# Substitutions in an antibody Fv designed against CutA

The target is the bacterial divalent-cation tolerance protein CutA: MSEEKPEKATIIVVCCTCPQEKAAELARFVIESQLAACVNILPEVRSIYRWNDKICDETESLLLIKTGQANYAELERSLRERHPYEVPEIVAIPIERGLPDYLQWVASCIGTDACAG

The starting Fv, numbered sequentially along each chain: VH: DVQLQESGPSLVKPSQTLSLTCSVTGDSVSALNWSWIRKFPGNRLEYMGYVISSGSYYYNPSLKSRISITRDTSKNQYYLDLNSVTTEDTATYYCANRNGTYWGQGTLVTVSA VL: DIVLTQSPATLSVTPGNSVSLSCRASQSVNFLLHWYQQKSHESPRLLIKYANQLESGIPSRFSGSGSGTDFTLSINSVETEDFGMYFCQQSNNDPRTFGGGTKLEIK

Predicted complex (target, then binder):
Amino acid sequence: MSEEKPEKATIIVVCCTCPQEKAAELARFVIESQLAACVNILPEVRSIYRWNDKICDETESLLLIKTGQANYAELERSLRERHPYEVPEIVAIPIERGLPDYLQWVASCIGTDACAG
Amino acid sequence: DVQLQESGPSLVKPSQTLSLTCSVTGDSVSALNWSWIRKFPGNRLEYMGYVISSGSYYYNPSLKSRISITRDTSKNQYYLDLNSVTTEDTATYYCANRNGTYWGQGTLVTVSA
Amino acid sequence: DIVLTQSPATLSVTPGNSVSLSCRASQSVNFLLHWYQQKSHESPRLLIKYANQLESGIPSRFSGSGSGTDFTLSINSVETEDFGMYFCQQSNNDPRTFGGGTKLEIK
Repeated sequence: MSEEKPEKATIIVVCCTCPQEKAAELARFVIESQLAACVNILPEVRSIYRWNDKICDETESLLLIKTGQANYAELERSLRERHPYEVPEIVAIPIERGLPDYLQWVASCIGTDACAG
Repeated sequence: DVQLQESGPSLVKPSQTLSLTCSVTGDSVSALNWSWIRKFPGNRLEYMGYVISSGSYYYNPSLKSRISITRDTSKNQYYLDLNSVTTEDTATYYCANRNGTYWGQGTLVTVSA
Repeated sequence: DIVLTQSPATLSVTPGNSVSLSCRASQSVNFLLHWYQQKSHESPRLLIKYANQLESGIPSRFSGSGSGTDFTLSINSVETEDFGMYFCQQSNNDPRTFGGGTKLEIK
């Protein structure tokens, strides 16, 4: 007879670029709101992209946000409405493997009400 | 949840300044991006301008130097000032976040002698 | 300024039938085209963002399509609460602009 397994949270890294002056504010917001456990800030990223038939070349910051898959929708919504860009880069990357104690810690930092939105 | 409410006069005389307040609850006025939008008689909508969370702003050129949008974090409010109004500024004025997901109820302002 | 031309100006429909509302931009707005509903004495209500993304809480009978200059709002099986004004709005260029609106009314 099969043993019923407890449902595990899937942990993800959410990448979000922003103006350098907004990085700490956005990072602090997502932590204080329990939408994420940790945010790494890469303070200088050079973004090169095409927009309206022009090549743009800008300096930004990159946020690496560690959270659960269940939080993604609310995290995206909250970042989106606070973000100064019209179309901000917000993408999720699943963690295929990680140190179990670390992943457990990430899960413990995330409030269940954050997922309800 | 975020809620917005406009307040201010319903009647303004020509050449005066129209001043409106948007009161924000459920989030900090400094954390989001905020807009003023007006609807003229005849159902024409105009996007008047906005301020983004970093403090930069944009004003519609049709309003030239008559418009100002400001914030007060201690009162959690943001404001519209429109100088030198004429009867053509008669409209229902809305505050909203820039993404259009939160709107005030709207306030009719009539400009007449 | 980018001019958004909505057609038809008025659309009469019997509840239960499906309709399509058109918005045409004077130049490309990419996918940065949004649709609002406004009923009498109410504030605008966001329905569709970025051409085709349904806003949370909006019934799935609403959908959007298009890119560039030509956009469509579709309502499958119109219900009585759907009657009112519909506006498109672009955010690709400042100033942001609205279309002139389409009135959806009971036939």

All structures and outcomes here are computed, not measured, and real binding may differ.

## Mutant 1

Is complex formation favoured or disfavoured by heavy L32F and N33I with light N30D?

Prediction: Strongly disfavoured, so the starting design remains the parent, the best design so far. In its CDR-H1, Leu32 packs against target Glu81 and Arg82, and Asn33 hydrogen-bonds to the target's His83 backbone. Light Asn30 only grazes target Asn52. The mutant cannot be placed reliably on the target, so its contacts offer no explanation.

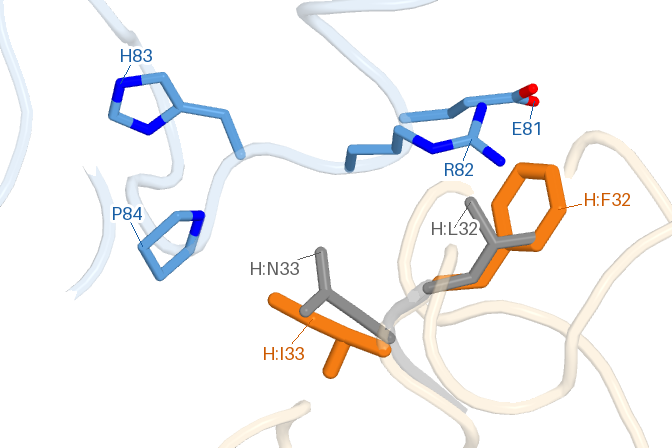
Heavy L32F and N33I overlaid on the parent's pose by target Glu81 to Pro84, with old side chains gray, new ones orange and target residues blue. Dashes in these pictures mark polar contacts in a single prediction; the discussion ignores those that don't recur across predictions.

## Mutant 2

Do light L32N and R96L leave binding intact?

Prediction: No, they impair it severely. In the parent, light Leu32 (CDR-L1) rests on target Trp51 and Glu86, while light Arg96 (CDR-L3) forms a salt bridge with that glutamate. The mutant has no dependable pose, perhaps because it gives up both a nonpolar surface and a complementary charge.

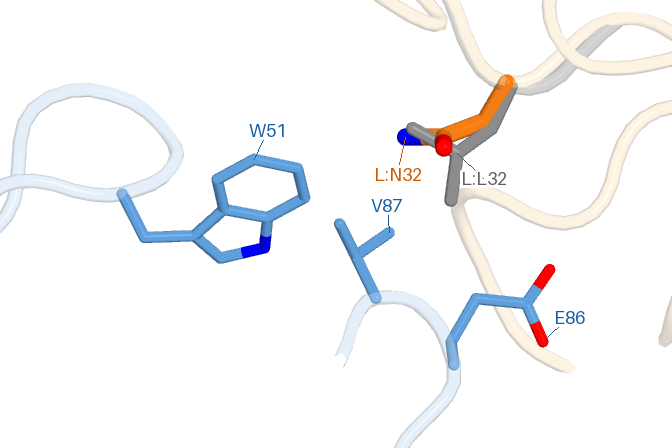
Light L32N overlaid on the parent's pose, with target Trp51, Glu86 and Val87.

## Mutant 3

Is the heavy N99L, light K49D mutant worse at binding than the parent?

Prediction: No, it's better, and it becomes the parent. In CDR-H3, Leu99 packs against target Arg80 and Glu81, which asparagine hardly reached. In the light framework, Asp49 forms a salt bridge with target Arg80, where lysine had no stable contact. Heavy Arg98 also gains a hydrogen bond to the target's His83 backbone. Either substitution could contribute.

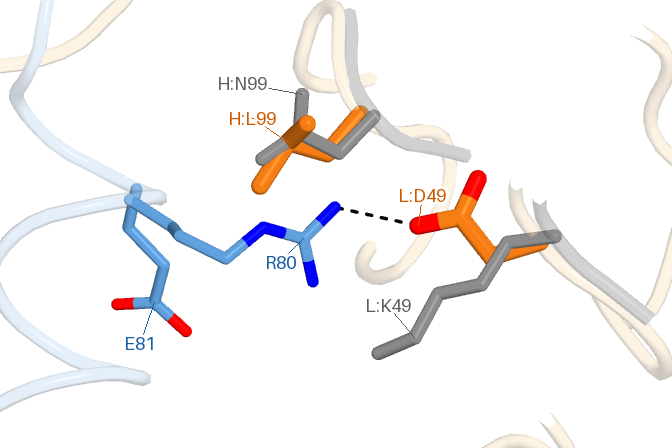
Heavy N99L and light K49D with target Arg80 and Glu81.

## Mutant 4

Do heavy A31N and light S91K favour or disfavour the complex?

Prediction: They disfavour it. Heavy Asn31 (CDR-H1) packs on target Arg82, which alanine only brushed. In CDR-L3, Lys91 replaces serine's hydrogen bond to target Glu86 with packing and a salt bridge. These apparent gains do not explain the result, though lysine may crowd a glutamate already paired with light Arg96.

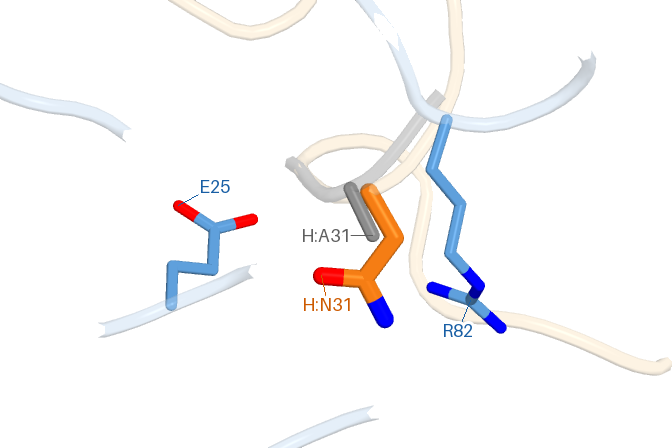
Heavy A31N with target Glu25 and Arg82.

## Mutant 5

Does binding stay intact with heavy A31G and L99F?

Prediction: No, it is much weaker. Heavy Gly31 stays at the fringe, like alanine, and heavy Phe99 packs on target Arg80 and Glu81, like leucine. However, heavy Tyr102 loses its hydrogen bond to target Glu81. The ring may disturb its neighbours, or glycine may loosen CDR-H1.

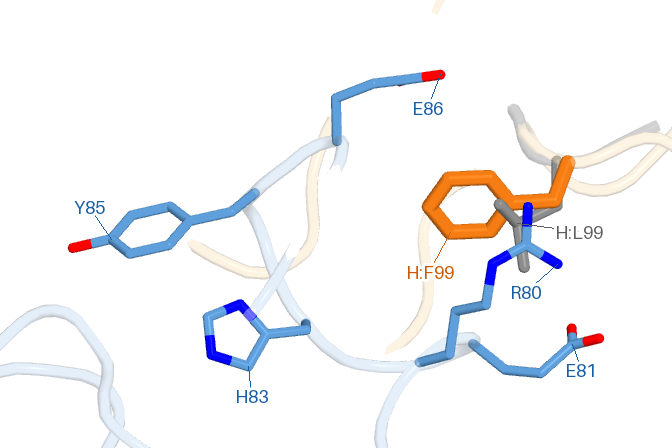
Heavy L99F with target Arg80, Glu81, His83, Tyr85 and Glu86.

## Mutant 6

Does the heavy I52D mutant bind worse than the parent?

Prediction: No, it binds better, and I52D is carried forward. In CDR-H2, aspartate packs on target Pro84 just as isoleucine did. Heavy Ser54 now joins it there, while heavy Ser53 loses a hydrogen bond to target Lys22. The loop may settle better against the proline, but the contacts give no clear reason.

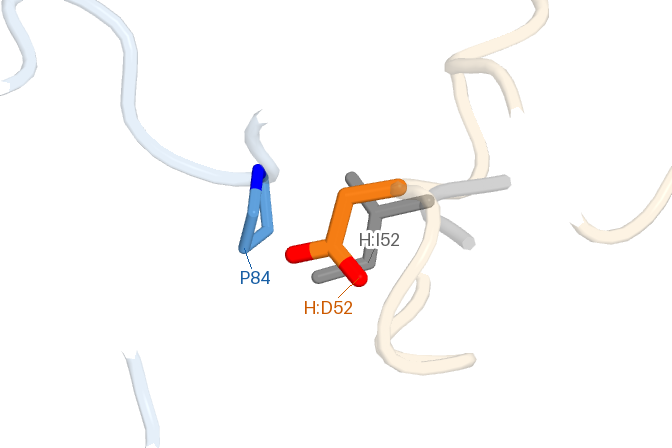
Heavy I52D with target Pro84.

## Mutant 7

Is complex formation favoured or disfavoured by light R96W?

Prediction: Disfavoured. Tryptophan packs against target Glu86 but cannot replace arginine's salt bridge, and light Leu32 loses its contact with the same glutamate. This single substitution suggests that a positive charge serves better here than aromatic bulk.

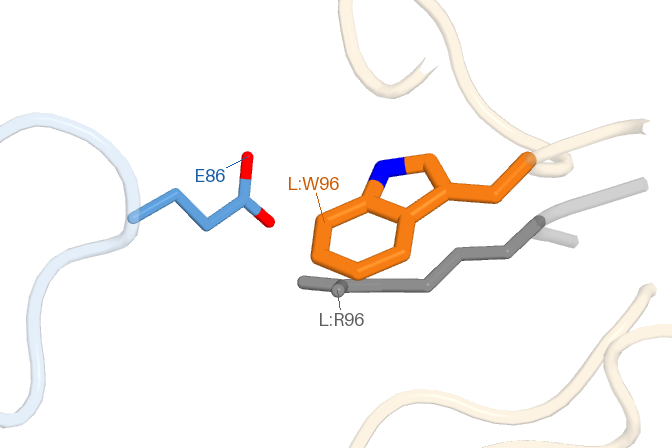
Light R96W with target Glu86.

## Mutant 8

Do heavy S30E and A31V with light Y50K leave binding intact?

Prediction: No, they weaken it sharply. Light Tyr50 (CDR-L2) packs on target Arg80 and hydrogen-bonds to the target's Glu86 backbone. Lysine does neither, and puts a positive charge near that arginine. Heavy Glu30 loses serine's faint contact with target Lys22 and Glu25, while heavy Val31 packs on Glu25. The losses at light 50 are a plausible cause, but are not tested alone.

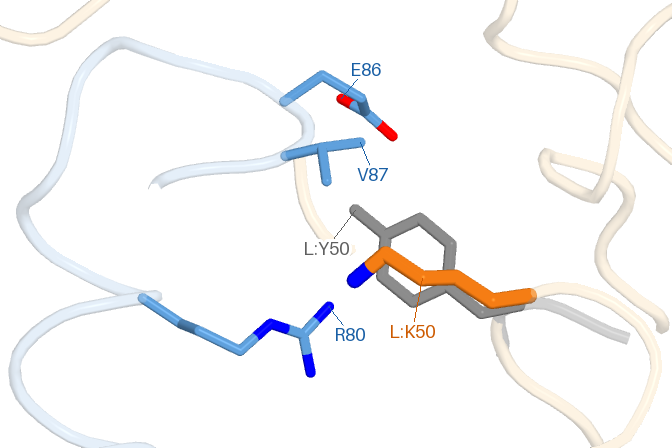
Light Y50K with target Arg80, Glu86 and Val87.

## Mutant 9

Is the mutant with heavy N33S and Y57I and light Y50R a worse binder than the parent?

Prediction: No, it's better, and all three substitutions are kept. Heavy Ser33 gives up asparagine's hydrogen bonds to the backbone of target Glu81 and His83. Heavy 57 (CDR-H2) has no stable target contact before or after. Light Arg50 keeps the packing on target Arg80 despite their like charges, but loses the bond to the target's Glu86 backbone. Heavy Arg98 also loses its bond to the target's Pro84 backbone, and heavy Tyr102 its packing on target Glu81. The contacts leave this improvement unexplained.

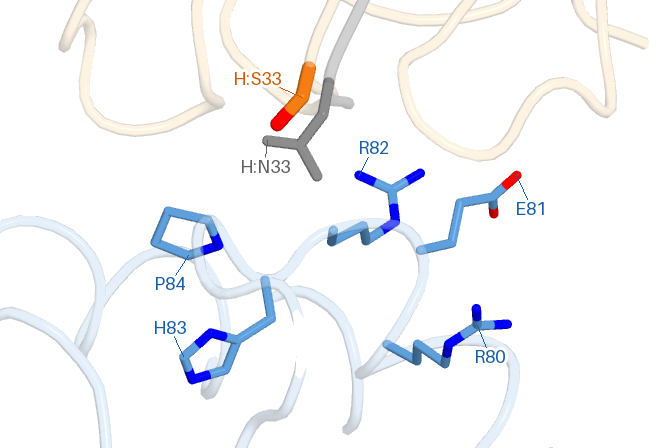
Heavy N33S with target Arg80 to Pro84.

## Mutant 10

Is the complex favoured or disfavoured by heavy A31L, L32G and L99G?

Prediction: Strongly disfavoured, with no reliable pose emerging. The parent's heavy Leu32 and Leu99 together cover target Arg80, Glu81 and Arg82, at the end of a helix. Glycines probably strip away that packing and make both loops more flexible. The effect of enlarging the peripheral heavy Ala31 cannot be separated out.

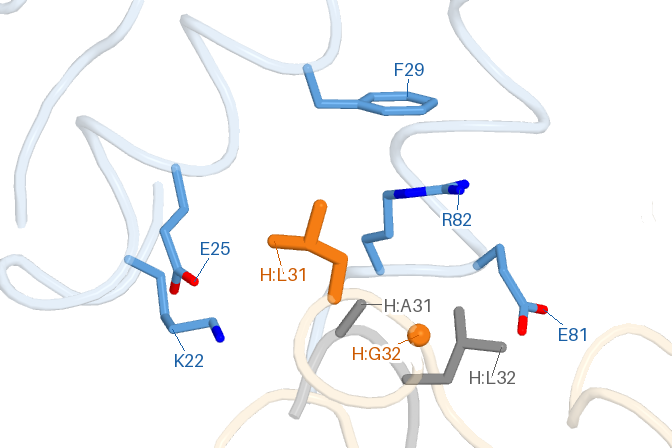
Heavy A31L and L32G with target Lys22, Glu25, Phe29, Glu81 and Arg82.

## Mutant 11

Does binding survive heavy R98K with light R50Y and S91A intact?

Prediction: No, it is greatly impaired. Heavy Arg98 (CDR-H3) bonds to the backbone of target His83 and Tyr85 and forms a salt bridge with target Glu86. Lysine, lacking arginine's branched set of donors, bonds only to the target's Pro84 backbone. Light Ala91 loses serine's hydrogen bond and packing with target Glu86. Light Tyr50 regains its bond to that residue's backbone but does not pack on target Arg80.

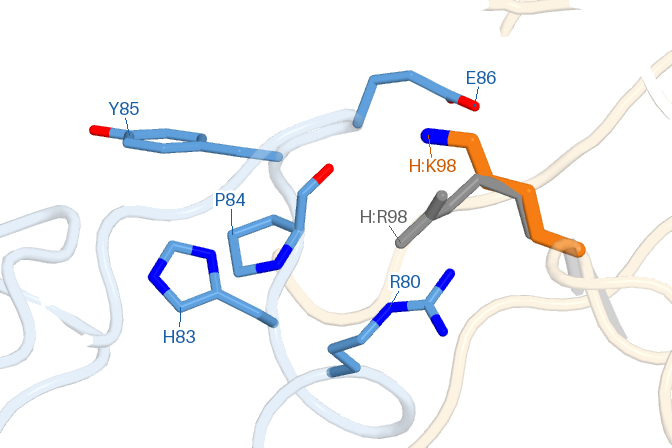
Heavy R98K with target Arg80 and His83 to Glu86.

## Mutant 12

Is the heavy A31D, light D49Y mutant worse at binding than the parent?

Prediction: Yes, far worse. Heavy Asp31 gains a salt bridge with target Arg82 but lies near the like-charged target Glu25. Light Tyr49 trades the salt bridge to target Arg80 for packing, and light Arg50 stops packing there. Light Asp49 may be what makes two neighbouring arginines tolerable.

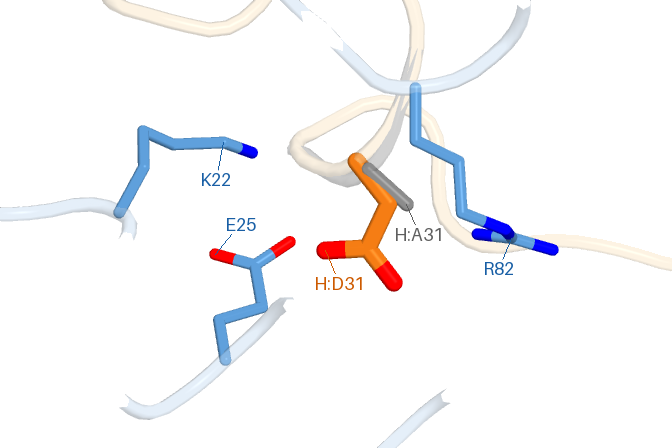
Heavy A31D with target Lys22, Glu25 and Arg82.

## Mutant 13

Do heavy R98K with light D49K and N92S favour or disfavour complex formation?

Prediction: They strongly disfavour it. Heavy Lys98 again bonds only to the target's Pro84 backbone, and light Lys49 forfeits the salt bridge with target Arg80. Light Ser92 (CDR-L3) keeps a backbone hydrogen bond to target Asn52 but loses the side-chain one. Each substitution removes polar contacts, so none can be singled out.

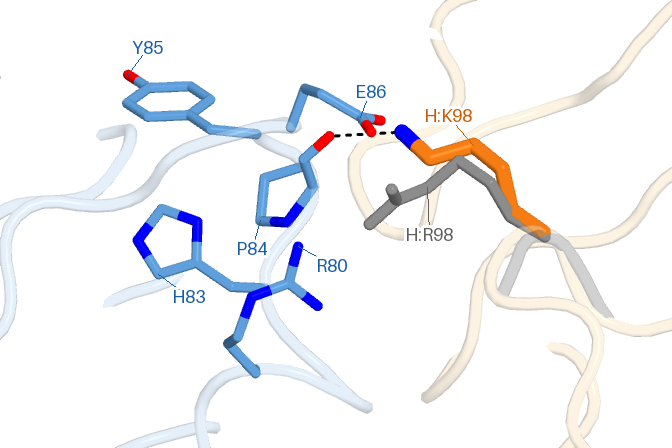
Heavy R98K beside target Arg80 and His83 to Glu86.

## Mutant 14

Does heavy S53W leave binding intact?

Prediction: No, it impairs binding severely. Serine in CDR-H2 hydrogen-bonds to the target's Arg82 backbone, whereas tryptophan spreads over target Pro19, Glu21, Lys22 and Pro84. Heavy Asp52 and Ser54 lose their packing on that last proline, and heavy Arg98 loses its bond to the target's Tyr85 backbone. A new backbone bond from heavy Ala31 to target Lys22 does not compensate. The large ring appears to displace its neighbours.

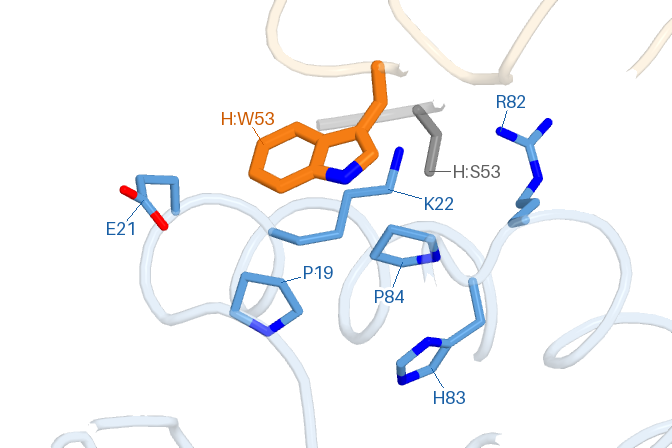
Heavy S53W with target Pro19, Glu21, Lys22 and Arg82 to Pro84.

## Mutant 15

Does the heavy D52E, light R50H mutant bind worse than the parent?

Prediction: Yes, much worse. Heavy Glu52 still packs on target Pro84, and heavy Arg98 gains a bond to the proline's backbone. Light His50 avoids the like-charge pairing but only skims target Arg80, Glu86 and Val87. The lost packing may outweigh that relief, or the longer glutamate may fit poorly.

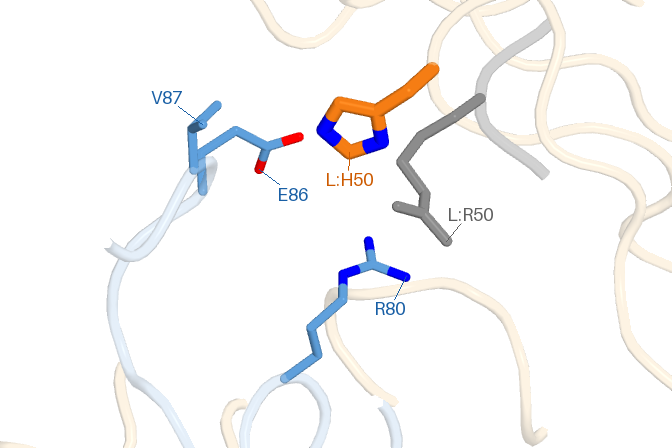
Light R50H with target Arg80, Glu86 and Val87.

## Mutant 16

Is complex formation favoured or disfavoured by heavy L99R?

Prediction: Disfavoured. Arginine forms a salt bridge with target Glu81 and still packs on target Arg80, but brings a like charge close to it. Heavy Asn97 replaces heavy Tyr102 as a hydrogen-bond partner of that glutamate. Neutral leucine probably suits this spot because it can lie against both opposite charges without repelling either.

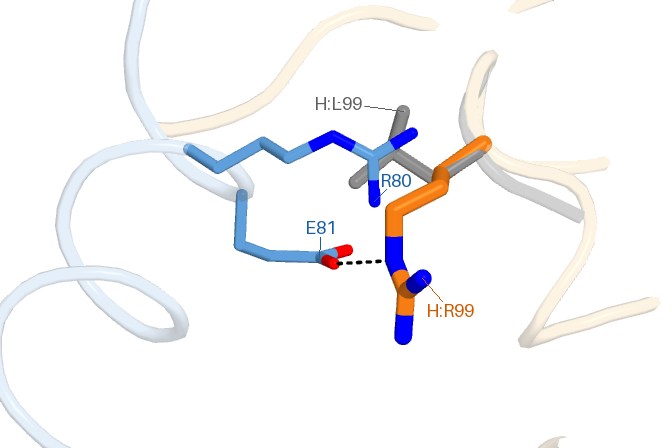
Heavy L99R with target Arg80 and Glu81.

## Mutant 17

Do heavy L32W with light R50K and N93D leave binding intact?

Prediction: No, binding falls steeply. Heavy Trp32 packs on target Glu81 but loses target Arg82, and the glutamate's hydrogen bond from heavy Tyr102 gives way to bonds from heavy Asn97 and Thr101. Light Lys50 keeps the like charge near target Arg80 without the packing. Light 93 (CDR-L3) remains marginal beside target Asn52. Lost packing on the two target arginines is a plausible cause.

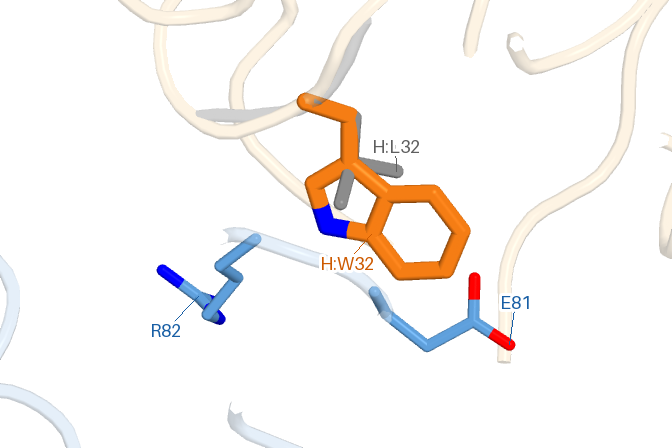
Heavy L32W with target Glu81 and Arg82.

## What the predictions favour against CutA

Mutant 9 is the best design overall, predicted to bind far better than the start and with a confidently modelled interface. It carries heavy N33S, I52D, Y57I and N99L, and light K49D and Y50R.

Its sequence: VH: DVQLQESGPSLVKPSQTLSLTCSVTGDSVSALSWSWIRKFPGNRLEYMGYVDSSGSIYYNPSLKSRISITRDTSKNQYYLDLNSVTTEDTATYYCANRLGTYWGQGTLVTVSA VL: DIVLTQSPATLSVTPGNSVSLSCRASQSVNFLLHWYQQKSHESPRLLIDRANQLESGIPSRFSGSGSGTDFTLSINSVETEDFGMYFCQQSNNDPRTFGGGTKLEIK

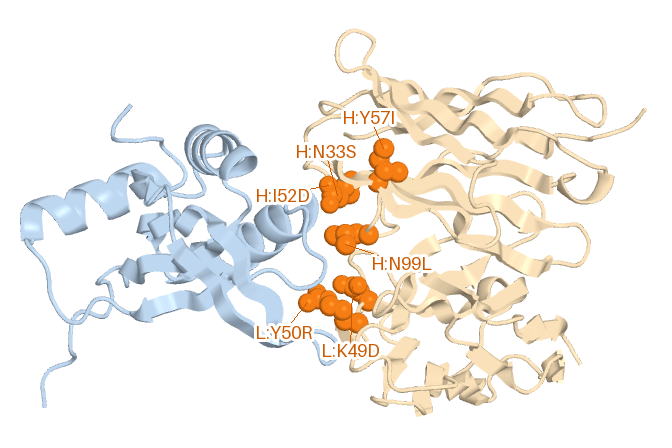
The final complex, with the target pale blue, the binder pale orange and side chains that differ from the start as orange spheres.

The interface centres on target Arg80 to Val87, a helix end and the loop that follows. Along the helix, the predictions favour leucines at heavy 32 and 99, with aspartates at light 49 and heavy 27 pairing with target Arg80 and Arg82. Light Arg50 packs on target Arg80, and every mutant that replaces it fares far worse, though always alongside other substitutions.

In the loop, target Glu86 is best served by arginines at heavy 98 and light 96 and a small hydrogen-bonding serine at light 91. Heavy Arg98 also grips the target backbone. Around target Pro84, the predictions favour short polar side chains: heavy Asp52, Ser53 and Ser54. Light Leu32 covers target Trp51 and Val87, and light Asn92 bonds to target Asn52.

The clearest things to avoid, each tested alone, are tryptophan at heavy 53 or light 96 and arginine at heavy 99. Combined substitutions also caution against lysine at heavy 98 or light 50, and against replacing heavy Ala31 or Leu32. A new salt bridge or a larger side chain is no assurance of better predicted binding, especially when it disturbs the contacts around it.